# Mutations in a minibinder against a Streptomyces MBL-fold metallo-hydrolase

Target sequence, possibly a single domain of the enzyme: GDLTLEGHTFELKGGPAGLPDRHYLWQAESRALLGGVLLFQQEHVWVADTPTPDDRAAWIDLLDEMAALAPELVVPGHRLPGTAADASAITATRAYLTAFEEELGKAADGAALTEALVKRYPDNGMLIAAQIGAKVAKGEMKWG

Starting binder, 85 residues: MSERDIEEIDRRVGGALTEEYRERLRREAPDFRLTDAHRVRLPDGKPYYFFVLESESGRPAVAIFLRYTDDPRRPLLGMKIFEFR

The target site centers on strands bearing Leu3, Leu5, Phe10, Leu12, Leu25, Leu34, Leu73 and Val75. Nearby loops supply Glu6, Asp21, Glu29, Gly36, Val37, Gly77, His78 and Arg79. The binder meets this surface with four strands and adjoining loops.

All structures are modeled, and every binding outcome is computed from them rather than measured. Each round mutates the baseline, meaning the best binder so far.

## Round 1: Y48L/F50A

Both mutations lie on binder strand 2, where Tyr48 contacts target Leu5, His8 and Phe10, and Phe50 contacts target Phe10, Ala32, Leu34 and Leu73. In the model, the pair makes no real difference to binding, and the starting design remains the baseline.

Leu48 keeps only target Phe10, and Ala50 just grazes target Leu34. Binder Ile64 now reaches that leucine, which may partly offset the missing rings.

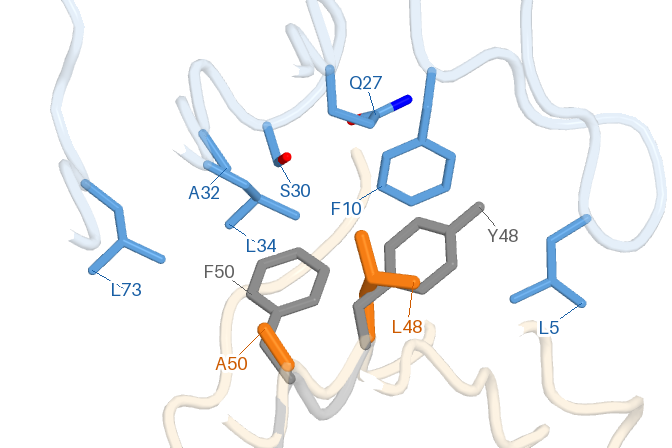
Y48L/F50A near target Leu5, Phe10, Leu34 and Leu73, with old side chains gray, new ones orange and target residues blue. In every panel, a dashed line is a polar contact in that particular model; the text goes by what most predictions agree on, which may be fewer bonds.

## Round 2: L66W/R85K

Binder Leu66, on strand 3, rests against target Leu5 and Glu6, while the terminal Arg85 only brushes target Asp21 and Val37. Per the model, L66W/R85K probably impairs recognition of the target, and it is dropped.

Both new side chains keep the old partners, but binder Val40 loses target Leu73 and binder Leu77 loses target Glu6. The bulky indole may disturb its neighbors, although the lysine's effect cannot be separated out.

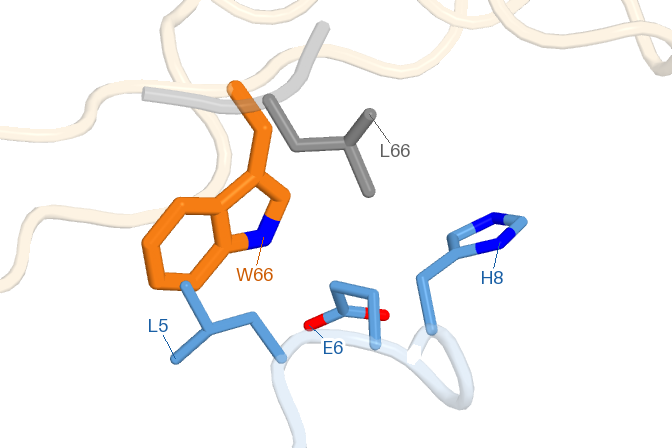
L66W beside target Leu5, Glu6 and His8.

## Round 3: I64A/F82R

Binder Ile64, on strand 3, covers target Leu5 and Phe10, and Phe82, on strand 4, lies against target Leu3, Leu12 and Leu25. The variant is expected to bind more weakly than the baseline and is not kept.

Ala64 hardly reaches its former partners. Arg82 retains target Leu3 and hydrogen-bonds to the backbone of target Gly1, but leaves Leu12 and Leu25. That polar contact probably cannot repay the hydrophobic burial lost across both positions.

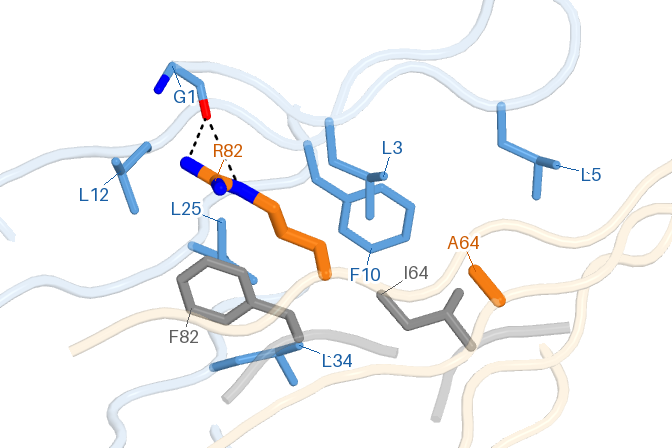
I64A/F82R with target Gly1, Leu3, Leu5, Phe10, Leu12 and Leu25.

## Round 4: D36K/R85Q

Binder Asp36, on strand 1, forms a salt bridge with target Arg79, and Arg85 sits loosely by target Asp21 and Val37. As a result of D36K/R85Q, predicted affinity is lost, so the baseline stands.

Lys36 makes only glancing contact with target Arg79 and Thr83, and Gln85 is as loose as the arginine. Replacing an ion pair with like charges is the likeliest cause, though binder Tyr48 also shifts from target Leu5 and His8 to Ser30.

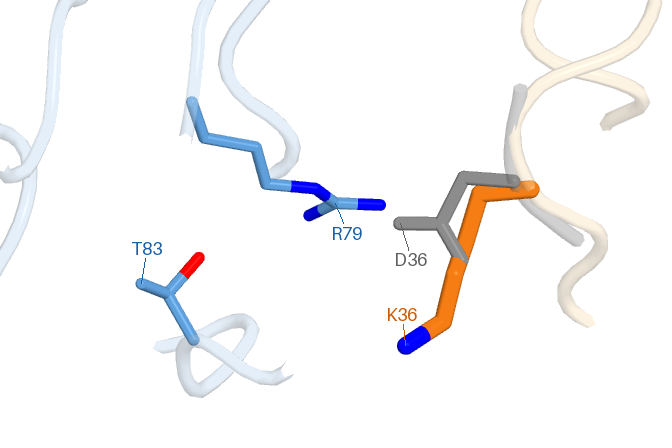
D36K near target Arg79 and Thr83.

## Round 5: L42T/P60A

Binder Leu42, on strand 1, touches target His8 and Glu29, and Pro60, on strand 3, meets target Gly36, Val37 and Gly77. The computed verdict is unchanged binding, and neither mutation is adopted.

Thr42 keeps target Glu29 and Ala60 keeps both glycines, while binder Tyr48 exchanges its contact with target Leu5 for a hydrogen bond to His8. The smaller side chains apparently preserve enough of the fit.

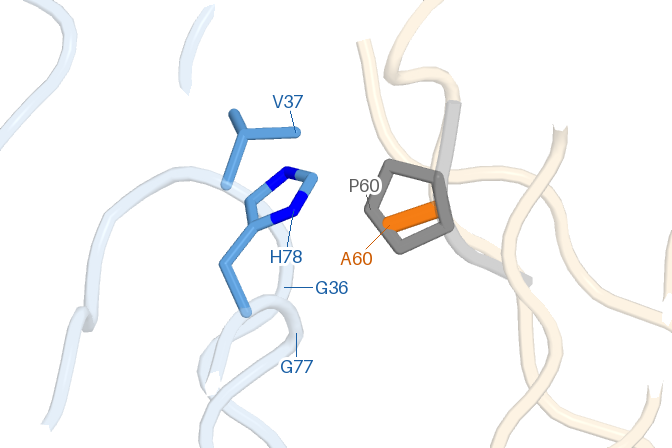
P60A beside target Gly36, Val37, Gly77 and His78.

## Round 6: H38Y/F50S

Binder His38, on strand 1, lies over target Leu73 and Val75, and Phe50 spans target Phe10, Ala32, Leu34 and Leu73. For this variant, modeled affinity holds steady, leaving the baseline in place.

Tyr38 keeps the histidine's partners, reaches target Ala85 and hydrogen-bonds to target Arg79. Ser50 scarcely touches target Leu34. A gain may be canceling a loss, or, as round 1 also suggests, the ring at position 50 may matter less than its contacts imply.

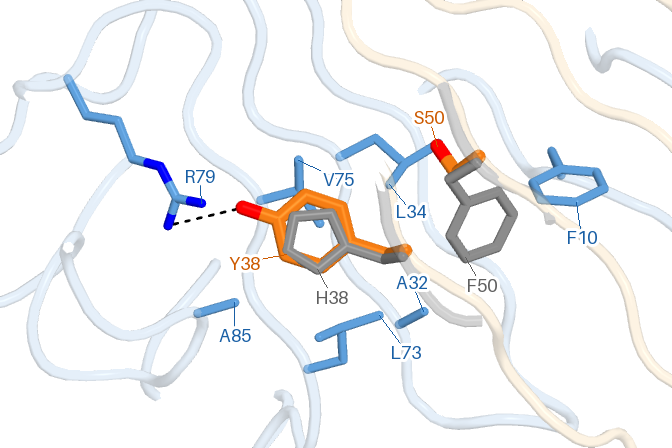
H38Y/F50S with target Phe10, Leu34, Leu73, Val75, Arg79 and Ala85.

## Round 7: V52W/R85N

Binder Val52, on strand 2, is only marginally in contact with target Val75 and Pro76, as is Arg85 with target Asp21 and Val37. The model counts V52W/R85N as a loss for binding, and it is discarded.

Trp52 spreads over target Leu34, Gly36, Val75, Pro76 and Gly77, hydrogen-bonding to the Gly77 backbone, and Asn85 settles against target Asp21. However, binder His38, Pro60 and Lys80 lose target Leu73, Gly77 and Leu5, respectively. The indole may win its contacts by displacing others.

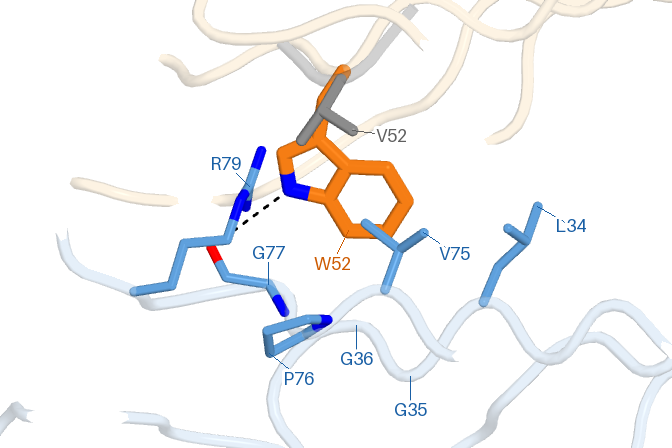
V52W among target Leu34, Gly36, Val75, Pro76 and Gly77.

## Round 8: V40A/P60N

Binder Val40, on strand 1, leans on target Leu73, and Pro60 sits against target Gly36, Val37 and Gly77. According to the model, V40A/P60N probably enhances recognition of the target, and it becomes the baseline.

Asn60 preserves the proline's contacts and adds a hydrogen bond to the backbone of target Gly77, while binder Glu54 gains one to target His78. Ala40 largely withdraws from target Leu73. A small amide plausibly suits the exposed backbone of a glycine-containing loop, but the alanine may also help by easing the fit.

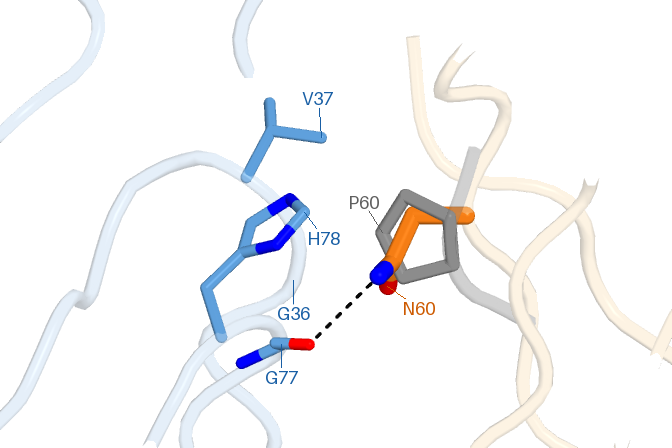
P60N beside target Gly36, Val37, Gly77 and His78.

## Round 9: R39H/R85S

Binder Arg39, on strand 1, skims target Leu73, and Arg85 now rests on target Asp21. The variant is predicted to bind on par with the baseline and is not carried forward.

His39 stays peripheral, and Ser85 hydrogen-bonds to the backbone of target Asp21. The bond from binder Glu54 to target His78 disappears, so small polar gains and losses may balance.

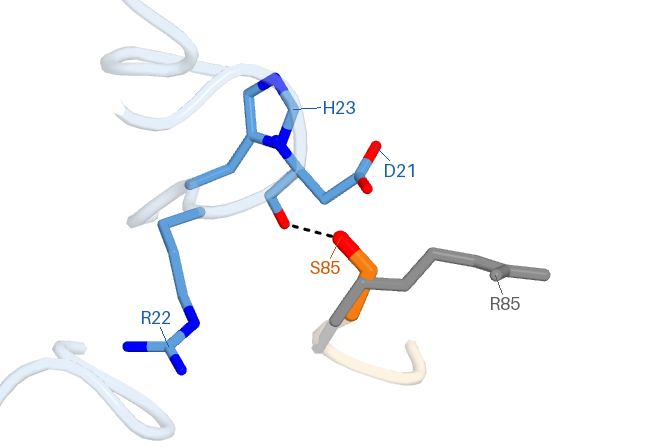
R85S near target Asp21, Arg22 and His23.

## Round 10: L42R/E54L

Binder Leu42 contacts target His8 and Glu29, and Glu54, on strand 2, hydrogen-bonds to target His78. With L42R/E54L, computed affinity falls, and the pair is set aside.

Arg42 barely reaches target His8 and forms no salt bridge with Glu29, while Leu54 moves to target Val75. Binder His38, Pro43 and Tyr48 lose target Val75, Glu29 and Phe10, respectively. Since the Glu54 bond vanishes in round 9 without net cost, this wider rearrangement is the more plausible explanation.

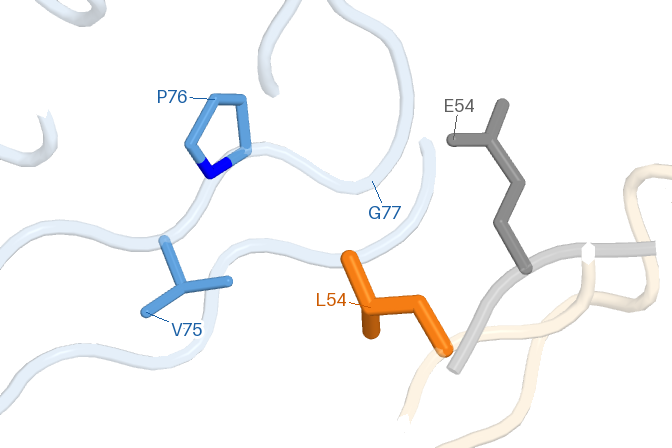
E54L near target Val75, Pro76 and Gly77, with the old binder superimposed on the new pose.

## Round 11: N60H/I64L

On binder strand 3, Asn60 contacts target Gly36 and Val37 and bonds to the Gly77 backbone, while Ile64 touches target Leu5, Phe10 and Leu34. The predicted verdict is reduced binding, so both original residues stay.

His60 hydrogen-bonds to target His78 instead of Gly77, and binder Glu54 loses its own bond to His78. Leu64 retains only target Phe10. Leucine matches isoleucine in size but branches differently, so poorer shape matching at either position could be responsible.

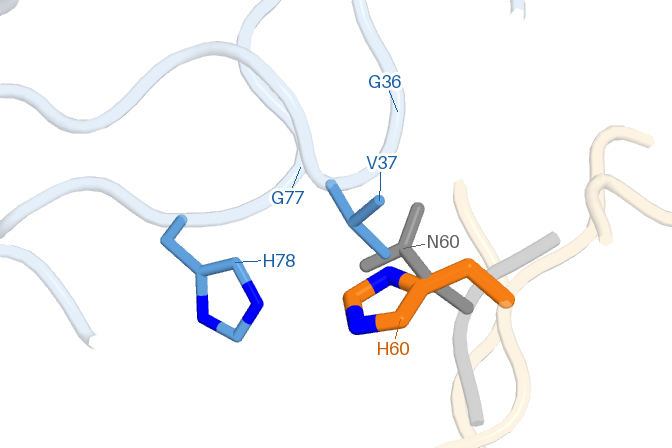
N60H beside target Gly36, Val37, Gly77 and His78.

## Round 12: L42I/Y48L

Binder Leu42 meets target His8 and Glu29, and Tyr48, in the current baseline, meets target Phe10 and Gln27. For the L42I/Y48L variant, predicted affinity improves, making it the new baseline.

Ile42 and Leu48 keep the same partners, and binder Lys80 regains target Leu5. The contacts explain little here, although compact aliphatic side chains may fit more snugly. Y48L brings no net benefit alongside F50A in round 1, so its value may depend on its neighbors.

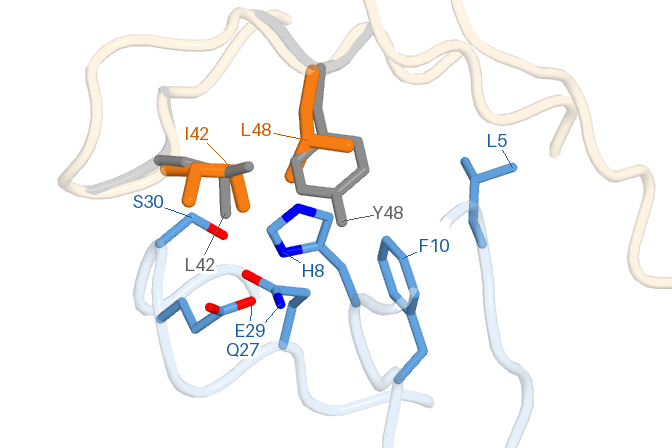
L42I/Y48L with target His8, Phe10, Gln27 and Glu29.

## Round 13: A40V/L66F

Binder Ala40 lies at the limit of contact with target Ser30 and Leu73, and Leu66 touches target Leu5 and Glu6. Restoring the valine together with L66F is a modeled loss for binding, and the baseline is retained.

Val40 engages target Ser30 and Leu73, and Phe66 adds target His8. Meanwhile, binder His38 loses target Ala85 and binder Ile64 loses target Leu34. Extra bulk may lift these neighbors away, consistent with the tryptophan result in round 2.

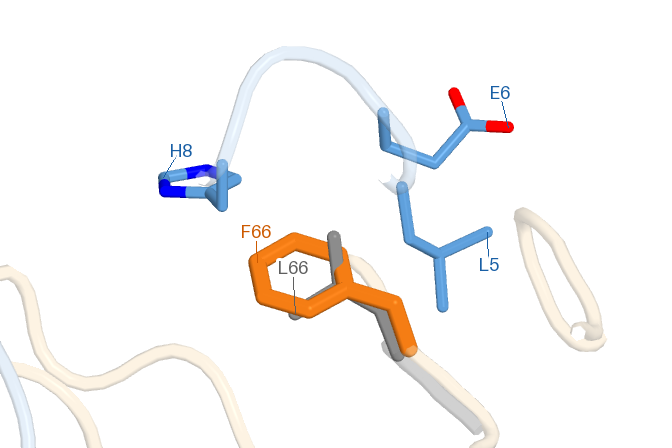
L66F beside target Leu5, Glu6 and His8.

## Round 14: I64V/G78L

Binder Ile64 bridges target Leu5, Phe10 and Leu34, while Gly78, on strand 4, hardly touches target Leu5 and Glu6. The model indicates that I64V/G78L probably impairs recognition, and it is not adopted.

Val64 holds only target Phe10, and Leu78 finds no consistent partner. As with alanine and leucine at position 64, lost contact with target Leu5 is a likely cost. Replacing the glycine could also strain the binder backbone.

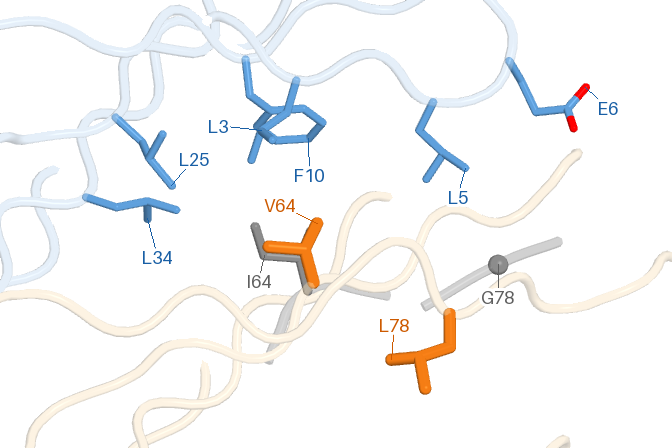
I64V/G78L with target Leu5, Glu6, Phe10 and Leu34.

## Round 15: F50P/V52L

On binder strand 2, Phe50 covers target Phe10, Ala32, Leu34 and Leu73, and Val52 now contacts target Gly77. Weaker binding than the baseline is expected of this variant, which is dropped.

Pro50 keeps only target Leu34, Leu52 gains no partner, and binder Leu48 loses target Gln27. Because variants with alanine or serine at position 50 are tolerated, ring loss alone is an unconvincing cause. Proline lacks a backbone NH and may distort the strand, or the larger Leu52 may crowd it.

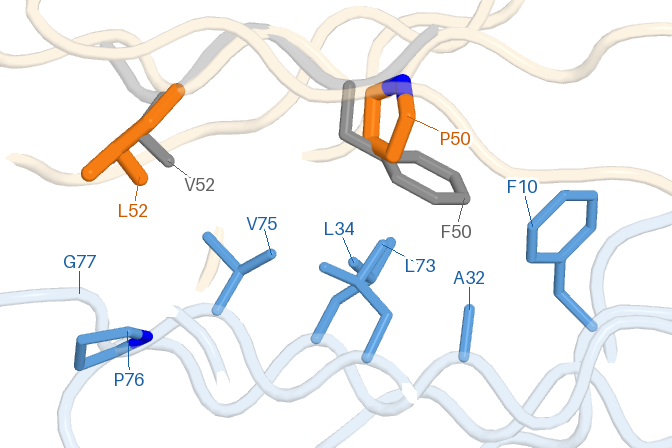
F50P/V52L with target Phe10, Ala32, Leu34, Leu73 and Gly77.

## Round 16: R39A/L77A

Binder Arg39 grazes target Leu73, and binder Leu77, on strand 4, now only grazes target Glu6. As a result of R39A/L77A, predicted affinity is neither gained nor lost, and the baseline stays.

The alanines remain just as marginal, while binder Lys46 gains a hydrogen bond to target His8. Neither original side chain appears to contribute much to the interface.

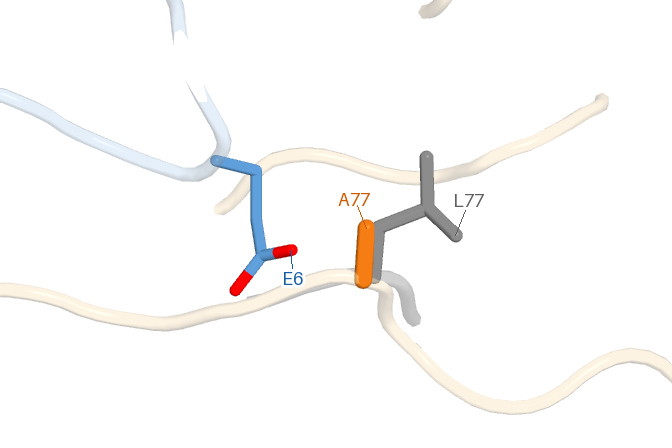
L77A near target Glu6.

## Round 17: H38Y/K80G

Binder His38 contacts target Leu73, Val75 and Ala85, and Lys80, on strand 4, lies along target Leu3 and Leu5. The modeled verdict is unchanged binding, so neither mutation is kept.

Tyr38 again hydrogen-bonds to target Arg79. Gly80 gives up nearly all the lysine's contact, but binder Phe82 picks up target Leu3. These changes may offset one another, leaving the tyrosine's own value unresolved.

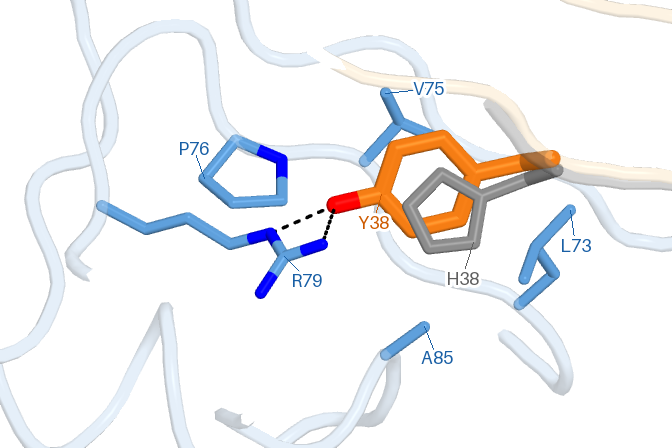
H38Y with target Leu73, Val75, Arg79 and Ala85.

## The resulting design

The best design is the round 12 baseline, carrying V40A/L42I/Y48L/P60N. It is predicted to bind far better than the starting design, with a confidently modeled interface.

Final sequence: MSERDIEEIDRRVGGALTEEYRERLRREAPDFRLTDAHRARIPDGKPLYFFVLESESGRNAVAIFLRYTDDPRRPLLGMKIFEFR

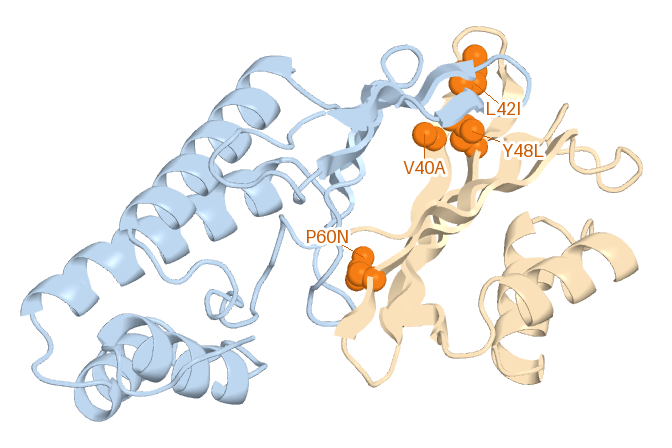
The whole final complex, with the target pale blue, the binder pale orange and side chains that differ from the start as orange spheres.

## What the predictions favor

Mutations are always paired here, so preferences at single positions are inferences. The predictions favor close hydrophobic coverage of the target's strands. Binder Ile64, against target Leu5, Phe10 and Leu34, is the clearest case, since every variant replacing it fares worse. Binder Phe82 covers target Leu12 and Leu25, with the unvaried Val62 and Phe84 adding contact at target Leu34. Binder Phe50 also lies in this patch but seems more replaceable.

Around that core, compact side chains are favored: binder Ala40, Ile42, Leu48, Val52 and Leu66. The favored polar anchors are an acid at binder position 36, facing target Arg79, and an asparagine at position 60, bonding to the target Gly77 backbone. Binder position 38 accepts histidine or tyrosine, and positions 39 and 77 appear permissive.

The predictions argue against positive charge at binder positions 36, 42 and 82, proline at 50, larger residues at 52 and aromatic rings at 66. Added contacts appear to be worth little when they cost neighboring residues their fit.